# Shaping a nanobody against an Algiphilus DUF2505 protein

The starting design is a 122-residue nanobody that sits across several loops and one helix of its target, a DUF2505 domain-containing protein from Algiphilus (possibly one domain of it). All structures and outcomes here are computed, not measured.

Target: MKHSMQSRYPASKAVVLRMFADRAFHERKLTHMGIESFEVLEHSAEDGRFRIKVARDVPVNLPGLKKASGSSRVVHTEDWDLEAGTAAISAEPKGMPLEMWCDARIVDDGDDACVVHYDWEIKASVPVVGRKLEKFVASDMESRAADEVKAGCRFLDDYR

Starting nanobody: QVQLQESGGGLVQAGGSLRLSCAASGTLRNVLRMGWYRQAPGKERELVAGIFSNGLTNYADSVKGRFTISRDNAKNTVYLQMNSLKPEDTAVYYCAVIKFDDYDDTRMTIYWGQGTQVTVSS

The predicted pose of the binder on its target:
């Protein structure tokens, strides 16, 4: 299933790329969002590329289970071409029949704002209900998008 | 509507084994996962083991390597084989089915069994 999203930041592409290309930002954002269990598995920043791979424990967001739910380990990778302002992103929820990939690009929107375009592909490997699971995941990502942008914006001034 | 009937609980000595069964009936369309949860006195209900419709399984860390979930699709039955039982495994064990709503693809519902007591003596 293909699913496109956009996130607007109140800073230029250059400022937002500096923020995204900083390991400390990724760690501080997770902590601010209440994710206390995470580990940076890989990190590099050279030759105009930034790569980070983070394993993190996120609550399982299933209806009627918020008290009975365990956490799920998600391995998240971002690989940015800083000159182009583009990235390959992946997410692998452990123990779930899901594969998720994204192509991201940042585009200036005037002098003091930019838009990040996320083109997701979501693939469920369950028969009969695979499309339903893909739609559920896409809907869940949409519902959390504003909070993720807000969390990023809390640190944005450090990069101006 | 889904009905779940559990069996196989009881009292067992530490190091022993039990096999739980859960027979599902009713409207079994759009099932995503069947599984087992447990709740010890004074604790929250936690996932023990789950099996997705594609056969993918997941386990709580505390039971990994000791417990095995399996299913019989012809009987709509899920099993939990519990080996090397410890007193810490003492709990009420609940069968659960997670399914998508028949009319709303963005909505999931969980159906619970009545629970079966497992007691592991030291």
């Amino acid at each position: 299933m293909k699913h496109s999203m956009q996130s607007r930041y109140p800073a230029s592409k250059a400022v937002v790329l500096r923020m995204f290309a900083d390991r400390a930002f990724h760690e501080r954002k997770l902590t601010h969002m209440g994710i206390e269990s995470f580990e940076v598995l890989e990190h590099s920043a050279e030759d105009g590329r930034f790569r980070i791979k983070v394993a993190r424990d996120v609550p399982v967001n299933l209806p009627g289970l918020k008290k009975a739910s365990g956490s799920s380990r998600v391995v998240h990778t971002e690989d940015w071409d800083l000159e182009a302002g583009t990235a390959a992103i992946s997410a692998e929820p452990k123990g779930m029949p899901l594969e998720m990939w994204c192509d991201a690009r940042i585009v200036d929107d005037g002098d003091d704002a930019c838009v990040v375009h996320y083109d997701w592909e979501i693939k469920a490997s369950v028969p009969v209900v695979g499309r339903k699971l893909e739609k559920f995941v896409a809907s869940d990502m949409e519902s959390r998008a504003a909070d993720e942008v807000k969390a990023g914006c809390r640190f944005l001034d450090d990069y101006r | 509507q889904v009905q779940l009937q559990e069996s196989g609980g009881g009292l067992v000595q530490a190091g022993g084994s039990l096999r739980l069964s859960c027979a599902a009936s009713g409207t079994l369309r759009n099932v995503l996962r069947m599984g087992w949860y447990r709740q010890a006195p004074g604790k929250e209900r936690e996932l023990v083991a789950g099996i997705f419709s594609n056969g993918l399984t997941n386990y709580a860390d505390s039971v990994k390597g000791r417990f095995t979930i399996s299913r019989d699709n012809a009987k709509n039955t899920v099993y939990l084989q519990m080996n090397s039982l410890k007193p810490e495994d003492t709990a009420v064990y609940y069968c659960a089915v997670i399914k998508f709503d028949d009319y709303d693809d963005t909505r999931m519902t969980i159906y619970w069994g009545q629970g079966t007591q497992v007691t592991v003596s030291s």

Numbering is sequential along each chain, with no antibody scheme. Residues are the binder's unless marked as the target's.

In CDR1, N30 and L32 meet target K132 and L133. CDR2 covers target G95 to P97 and V126 and hydrogen-bonds to the target S125 backbone. CDR3 sets F100 against the helix, pairs D105 with target K132 and K135, and rests M108 on target L62, P63 and F136. Y37, I110 and W112 gather around target L65.

Each variant is compared with the parent sequence, the best design up to that point.

## CDR2, CDR3 and the target loops

Variant 1. F52 lies on target M96 and P97, while S53 grazes target V126, P127 and V129. What do F52Q and S53A do?

Result: The pair is predicted to be strongly deleterious, and no reliable pose emerges. Glutamine is probably a poor substitute for a ring on this nonpolar patch, though S53A may contribute.

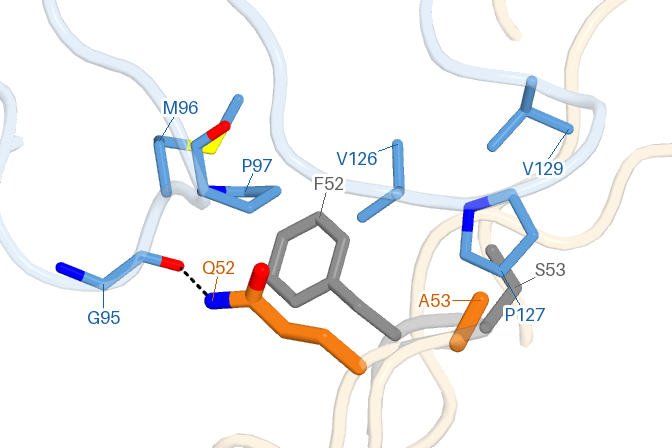
F52Q and S53A near target M96, P97 and V126, with old side chains gray, new ones orange and target residues blue. Each close-up shows one of several predicted models, with close polar atoms joined by dashes; the text goes by what most predictions agree on, which may be fewer bonds.

Variant 2. S53 skims the loop around target P127, and M108 contacts target L62, P63 and F136. How do S53T and M108P fare?

Result: They are expected to enhance affinity, and both enter the parent sequence. P108 keeps methionine's partners, and T53 still touches only lightly. N30 and L32 gain target V129, while Y37 leaves target L65. Proline may stiffen CDR3 in a useful shape, but its effect is not isolated.

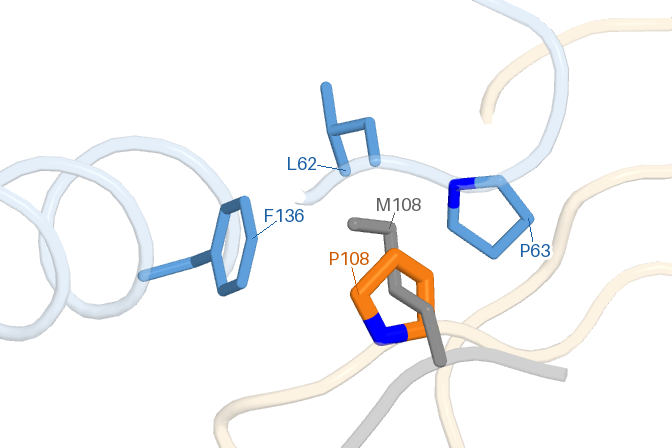
M108P beside target L62, P63 and F136.

Variant 3. R33 brushes target G64 and L65, R107 brushes target N61 and F136, T109 has no steady partner, and I110 now rests on target P63. What follows from R33F, R107G, T109Y and I110L?

Result: This variant is superior by the score, and all four mutations are kept. F33 settles on target L65, L110 holds target P63, and the unchanged I98 gains both. G107 and Y109 make only glancing contact. Trading charged arginine for a ring beside a target leucine plausibly builds a better hydrophobic cluster.

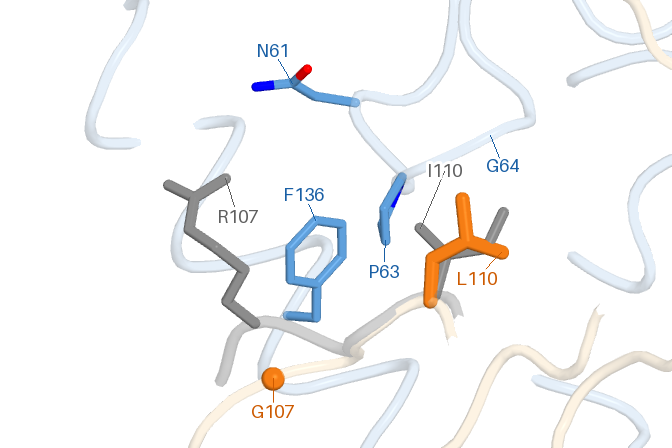
I110L and R107G with target N61, P63, G64 and F136.

## Along the target helix

Variant 4. F100 lies against target V129, K132 and L133, and P108 against target L62, P63 and F136. V31 and Y59 just reach target V129 and S69, respectively. What happens with V31H, Y59L, F100D and P108L?

Result: The set is expected to reduce affinity sharply. D100 forms a salt bridge with target K132 but gives up the nonpolar partners. The pose shifts, L108 moves toward target V129 and K132, and F33 loses target L65. A new charge pair apparently cannot make up for the disturbed packing.

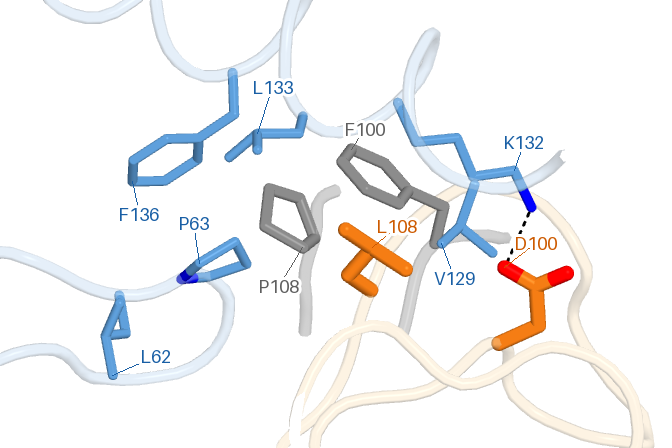
P108L and F100D among target P63, V129, K132 and F136.

Variant 5. T53 now sits on target P127, and F100 on target V129, K132 and L133. How do T53P and F100L compare with the parent sequence?

Result: They are far inferior by the score, with no dependable pose. Leucine may fill the ring's space poorly, or proline may distort CDR2.

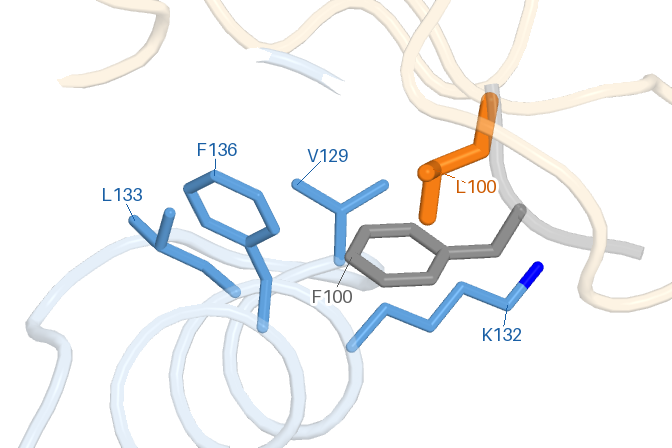
F100L facing target V129, K132, L133 and F136.

Variant 6. N30 touches target V129 and K132, and D105 forms salt bridges with target K132 and K135. What is the effect of N30V and D105E?

Result: The change is predicted to be neutral, and the parent sequence stays. V30 keeps target V129 and E105 keeps target K135. Both lose target K132, suggesting that these particular contacts are dispensable.

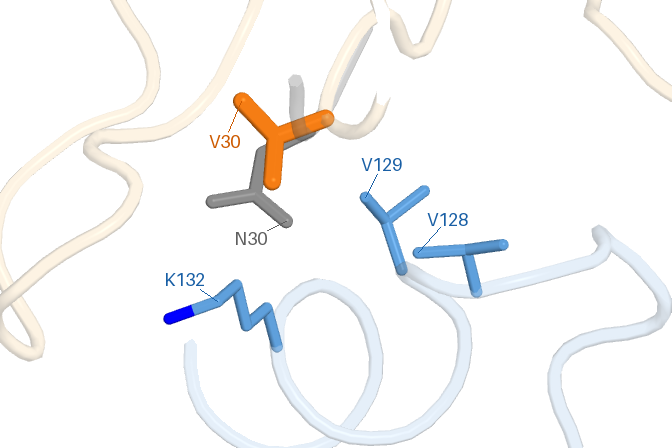
N30V near target V128, V129 and K132.

Variant 7. V31 grazes target V129, F100 lies against the helix, and D105 pairs with its lysines. What do V31F, F100Q and D105E bring?

Result: Together they are expected to hurt badly, and the binder cannot be placed with confidence. Since D105E is tolerated in variant 6, suspicion falls on polar Q100 or bulky F31.

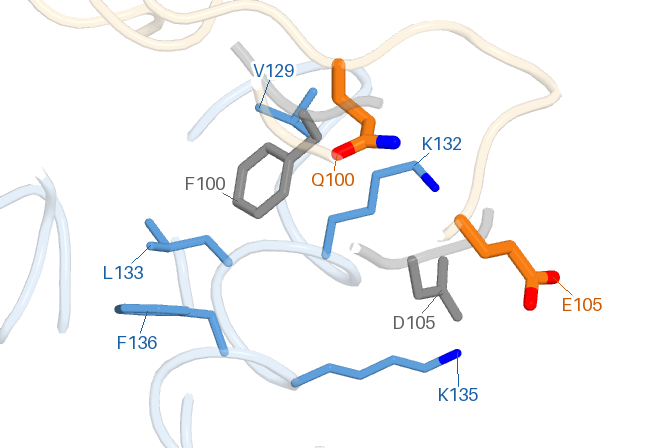
F100Q and D105E laid onto the parent's pose, near target K132, L133 and K135.

Variant 8. With T53 on target P127 and F100 on target V129, K132 and L133, what comes of T53M and F100L?

Result: This pair is predicted to be very harmful and yields no trustworthy pose. Proline is absent this time, so the F100L shared with variant 5 is the simplest explanation, although methionine could crowd position 53.

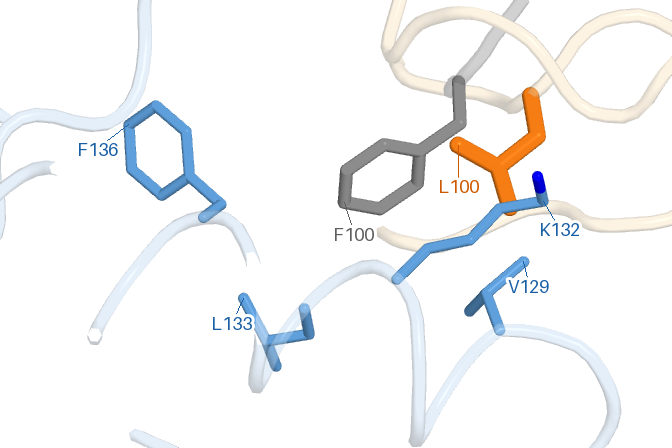
F100L overlaid on the parent's pose, with target V129, K132, L133 and F136.

## Around target L65 and P97

Variant 9. F33 contacts target L65, while L110 and, faintly, Y109 contact target P63. What if F33R, Y109T and L110I restore the starting residues?

Result: The reversal is expected to reduce affinity. R33 still reaches target L65, but I110 and I98 lose target P63, and L32 loses target L62. G107 remains, so the gain in variant 3 probably owes something to these other positions.

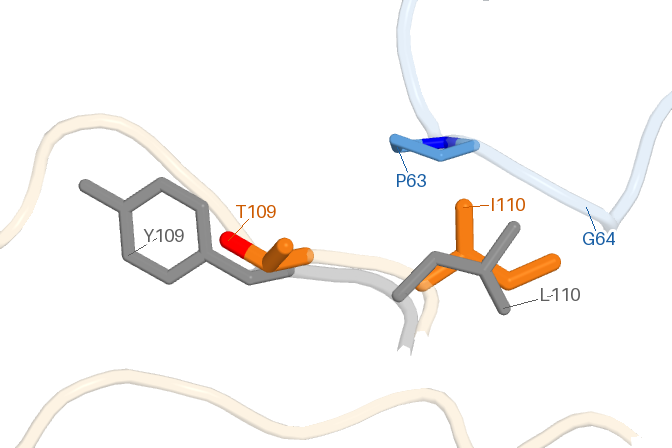
L110I and Y109T beside target P63 and G64.

Variant 10. F33 meets target L65, L56 covers target G95 to P97, and F100 leans on the helix. How do F33L, L56I and F100I perform?

Result: They are predicted to be highly deleterious, leaving no reliable pose to inspect. All three remain hydrophobic, which suggests that size and shape also matter.

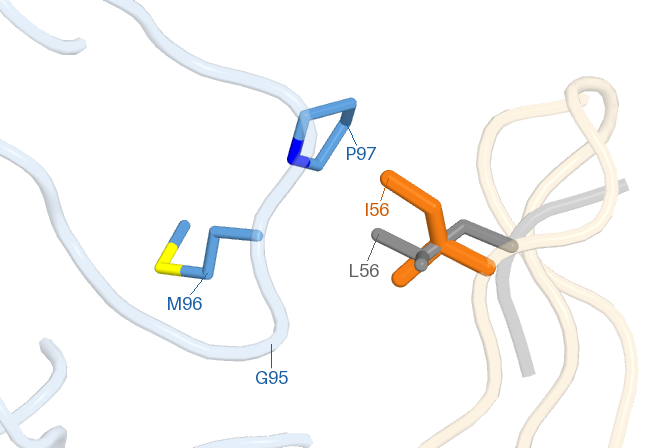
L56I next to target G95, M96 and P97.

Variant 11. F52 rests on target L65, M96 and P97, while M34 and K99 make no lasting target contact. What do M34T, F52W and K99R change?

Result: The trio is predicted to be beneficial and joins the parent sequence. W52 keeps the old partners, adds target L62 and hydrogen-bonds to the target G95 backbone. T53 gains target V126, and the D101 backbone bonds to target K132. Tryptophan's larger ring and NH donor make it the likeliest cause, though T34 and R99, still out of contact, could act indirectly.

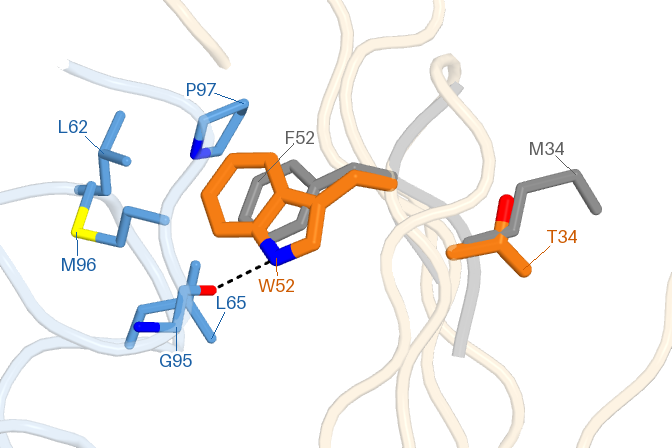
F52W and M34T, with target L62, L65, G95, M96 and P97.

## CDR2 and the target backbone

Variant 12. N54 hydrogen-bonds to the target S125 backbone and touches target V126, while N58 bonds to the target G95 backbone. What results from N54V and N58R?

Result: These mutations are expected to hurt greatly. Both hydrogen bonds vanish, R58 makes only fleeting contacts, and T53 loses target V126 and P127. V54 lies on target P97 and V126, but that packing seems a poor exchange for the short amides.

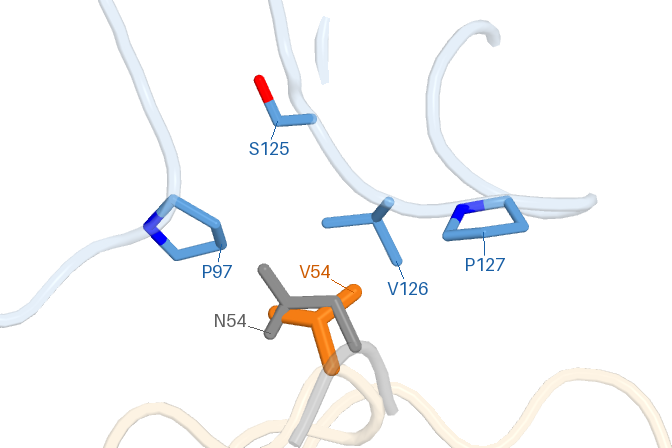
N54V among target P97, S125, V126 and P127.

Variant 13. N54 bonds to target S125, I98 contacts target P63 and L65, and Y109 skims target P63. Where do N54Q, I98V and Y109F leave the design?

Result: It is inferior by the score. Q54 loses the hydrogen bond, T53 again loses its packing, and V98 scarcely reaches target P63. Glutamine may be too long for its site and valine too short.

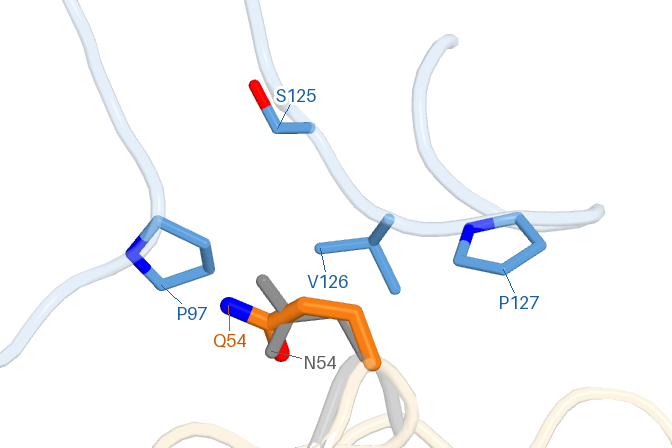
N54Q near target P97, S125, V126 and P127.

Variant 14. W52 spans target L62, L65 and G95 to P97, N54 bonds to target S125, Y59 brushes target S69, and L110 meets target P63. What about W52E, N54D, Y59D and L110V?

Result: The combination is predicted to be severely harmful, and no convincing pose is found. Carboxylates would likely be costly beside nonpolar side chains and cannot donate hydrogen bonds to backbone carbonyls.

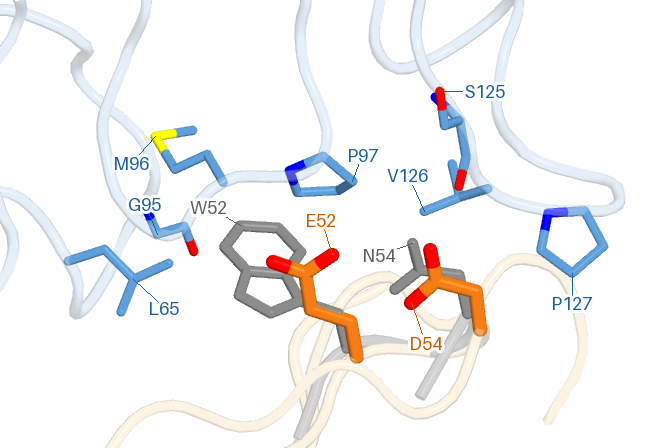
W52E and N54D placed on the parent's pose, near target G95, P97 and S125.

## Target P63 and the neighbouring loops

Variant 15. L56 covers target G95 to P97, I98 and L110 share target P63, and F100 abuts the helix. How does the design respond to L56F, I98M, F100L and L110Y?

Result: The set is expected to reduce affinity greatly, and its pose is uncertain. New rings elsewhere apparently do not offset F100L and may themselves crowd the interface.

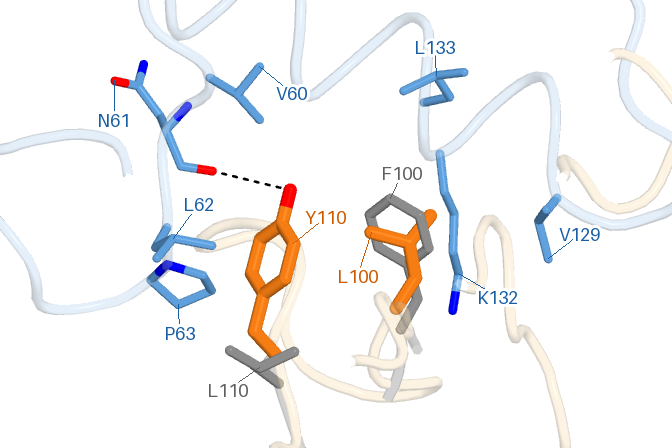
F100L and L110Y with target L62, P63, V129 and L133.

Variant 16. W52 reaches from target L62 to target G95, I98 and P108 both contact target P63, and G107 grazes target F136. What do W52F, I98L, G107Q and P108L do?

Result: They are predicted to be deleterious. Both leucines keep their predecessors' partners and F100 gains target F136, but F52 loses target L62 and the bond to target G95. The T53 and D101 contacts gained in variant 11 also disappear, supporting a role for tryptophan without isolating it.

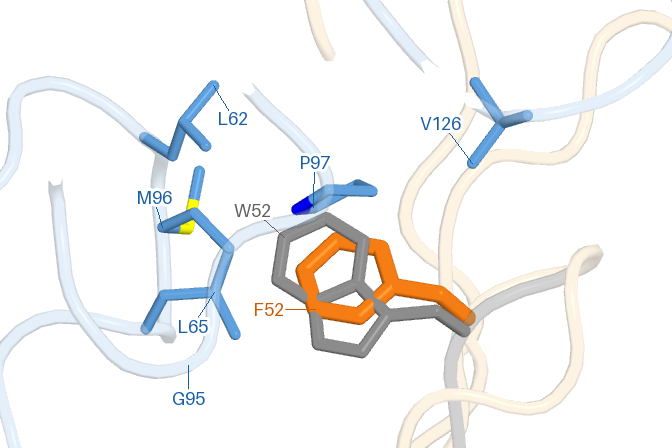
W52F beside target L62, L65, G95 and P97.

Variant 17. W52 bridges the loops bearing target L65 and P97, T53 sits on target V126 and P127, and F100 meets the helix. How do W52S, T53I and F100D fare?

Result: This variant is far inferior by the score and has no credible pose. Replacing both rings with small polar groups probably removes much of the hydrophobic contact.

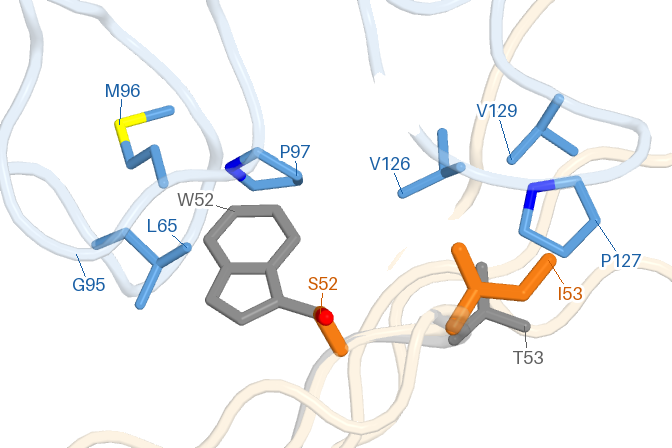
W52S and T53I superimposed on the parent's pose, near target M96, P97, V126 and P127.

Variant 18. P108 lies on target L62, P63 and F136, and L110 on target P63. What follows from P108L and L110I?

Result: The pair is expected to hurt. Both positions keep their partners, and I98 loses target P63, while F100, D105 and T106 gain helix contacts. The contacts do not clearly explain the outcome, though a more flexible CDR3 might.

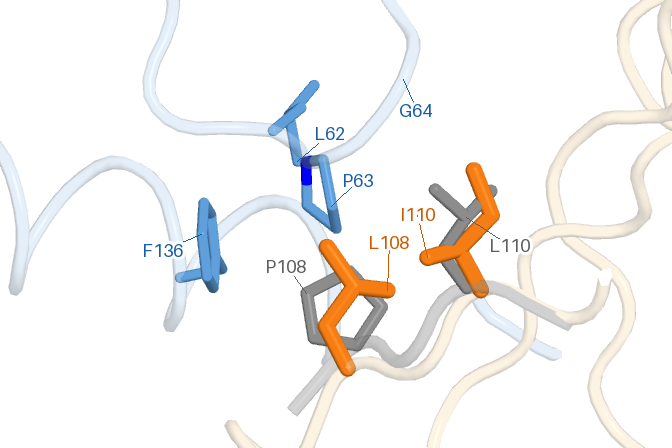
P108L and L110I near target L62, P63, G64 and F136.

## The whole interface

The best design is variant 11, far superior to the start by the score and with a confidently predicted interface. It carries R33F, M34T, F52W, S53T, K99R, R107G, M108P, T109Y and I110L.

Final nanobody: QVQLQESGGGLVQAGGSLRLSCAASGTLRNVLFTGWYRQAPGKERELVAGIWTNGLTNYADSVKGRFTISRDNAKNTVYLQMNSLKPEDTAVYYCAVIRFDDYDDTGPYLYWGQGTQVTVSS

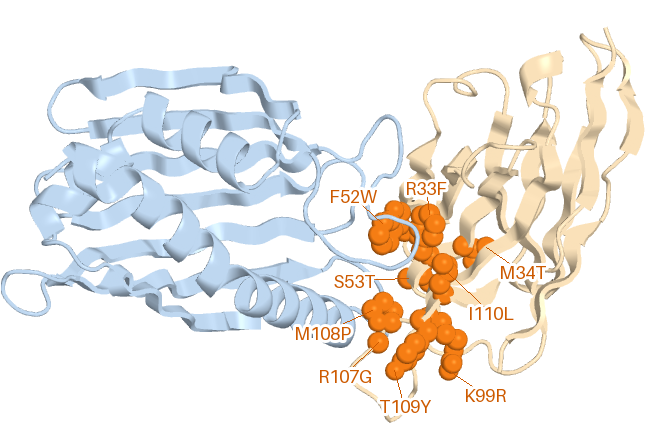
The final complex, with the target pale blue, the binder pale orange and side chains that differ from the start as orange spheres.

Because mutations always come in groups, each position's role is an inference. The predictions favor two aromatic anchors: tryptophan at 52, bridging nonpolar loops and bonding to target G95, and phenylalanine at 100, against target V129, K132 and L133. Every variant that replaces F100 is predicted to be much worse, even with leucine or isoleucine there.

Around target L62, P63 and L65, they favor a fitted hydrophobic cluster of L32, F33, I98, P108 and L110. In CDR2 they favor compact T53, L56 over target P97, and asparagines at 54 and 58 to bond with the target backbone. At the edge, N30V with D105E appears harmless, with an acid still facing target K135.

The predictions argue against small or charged replacements for the anchors, against disturbing the CDR2 hydrogen bonds, and against treating hydrophobic side chains as interchangeable.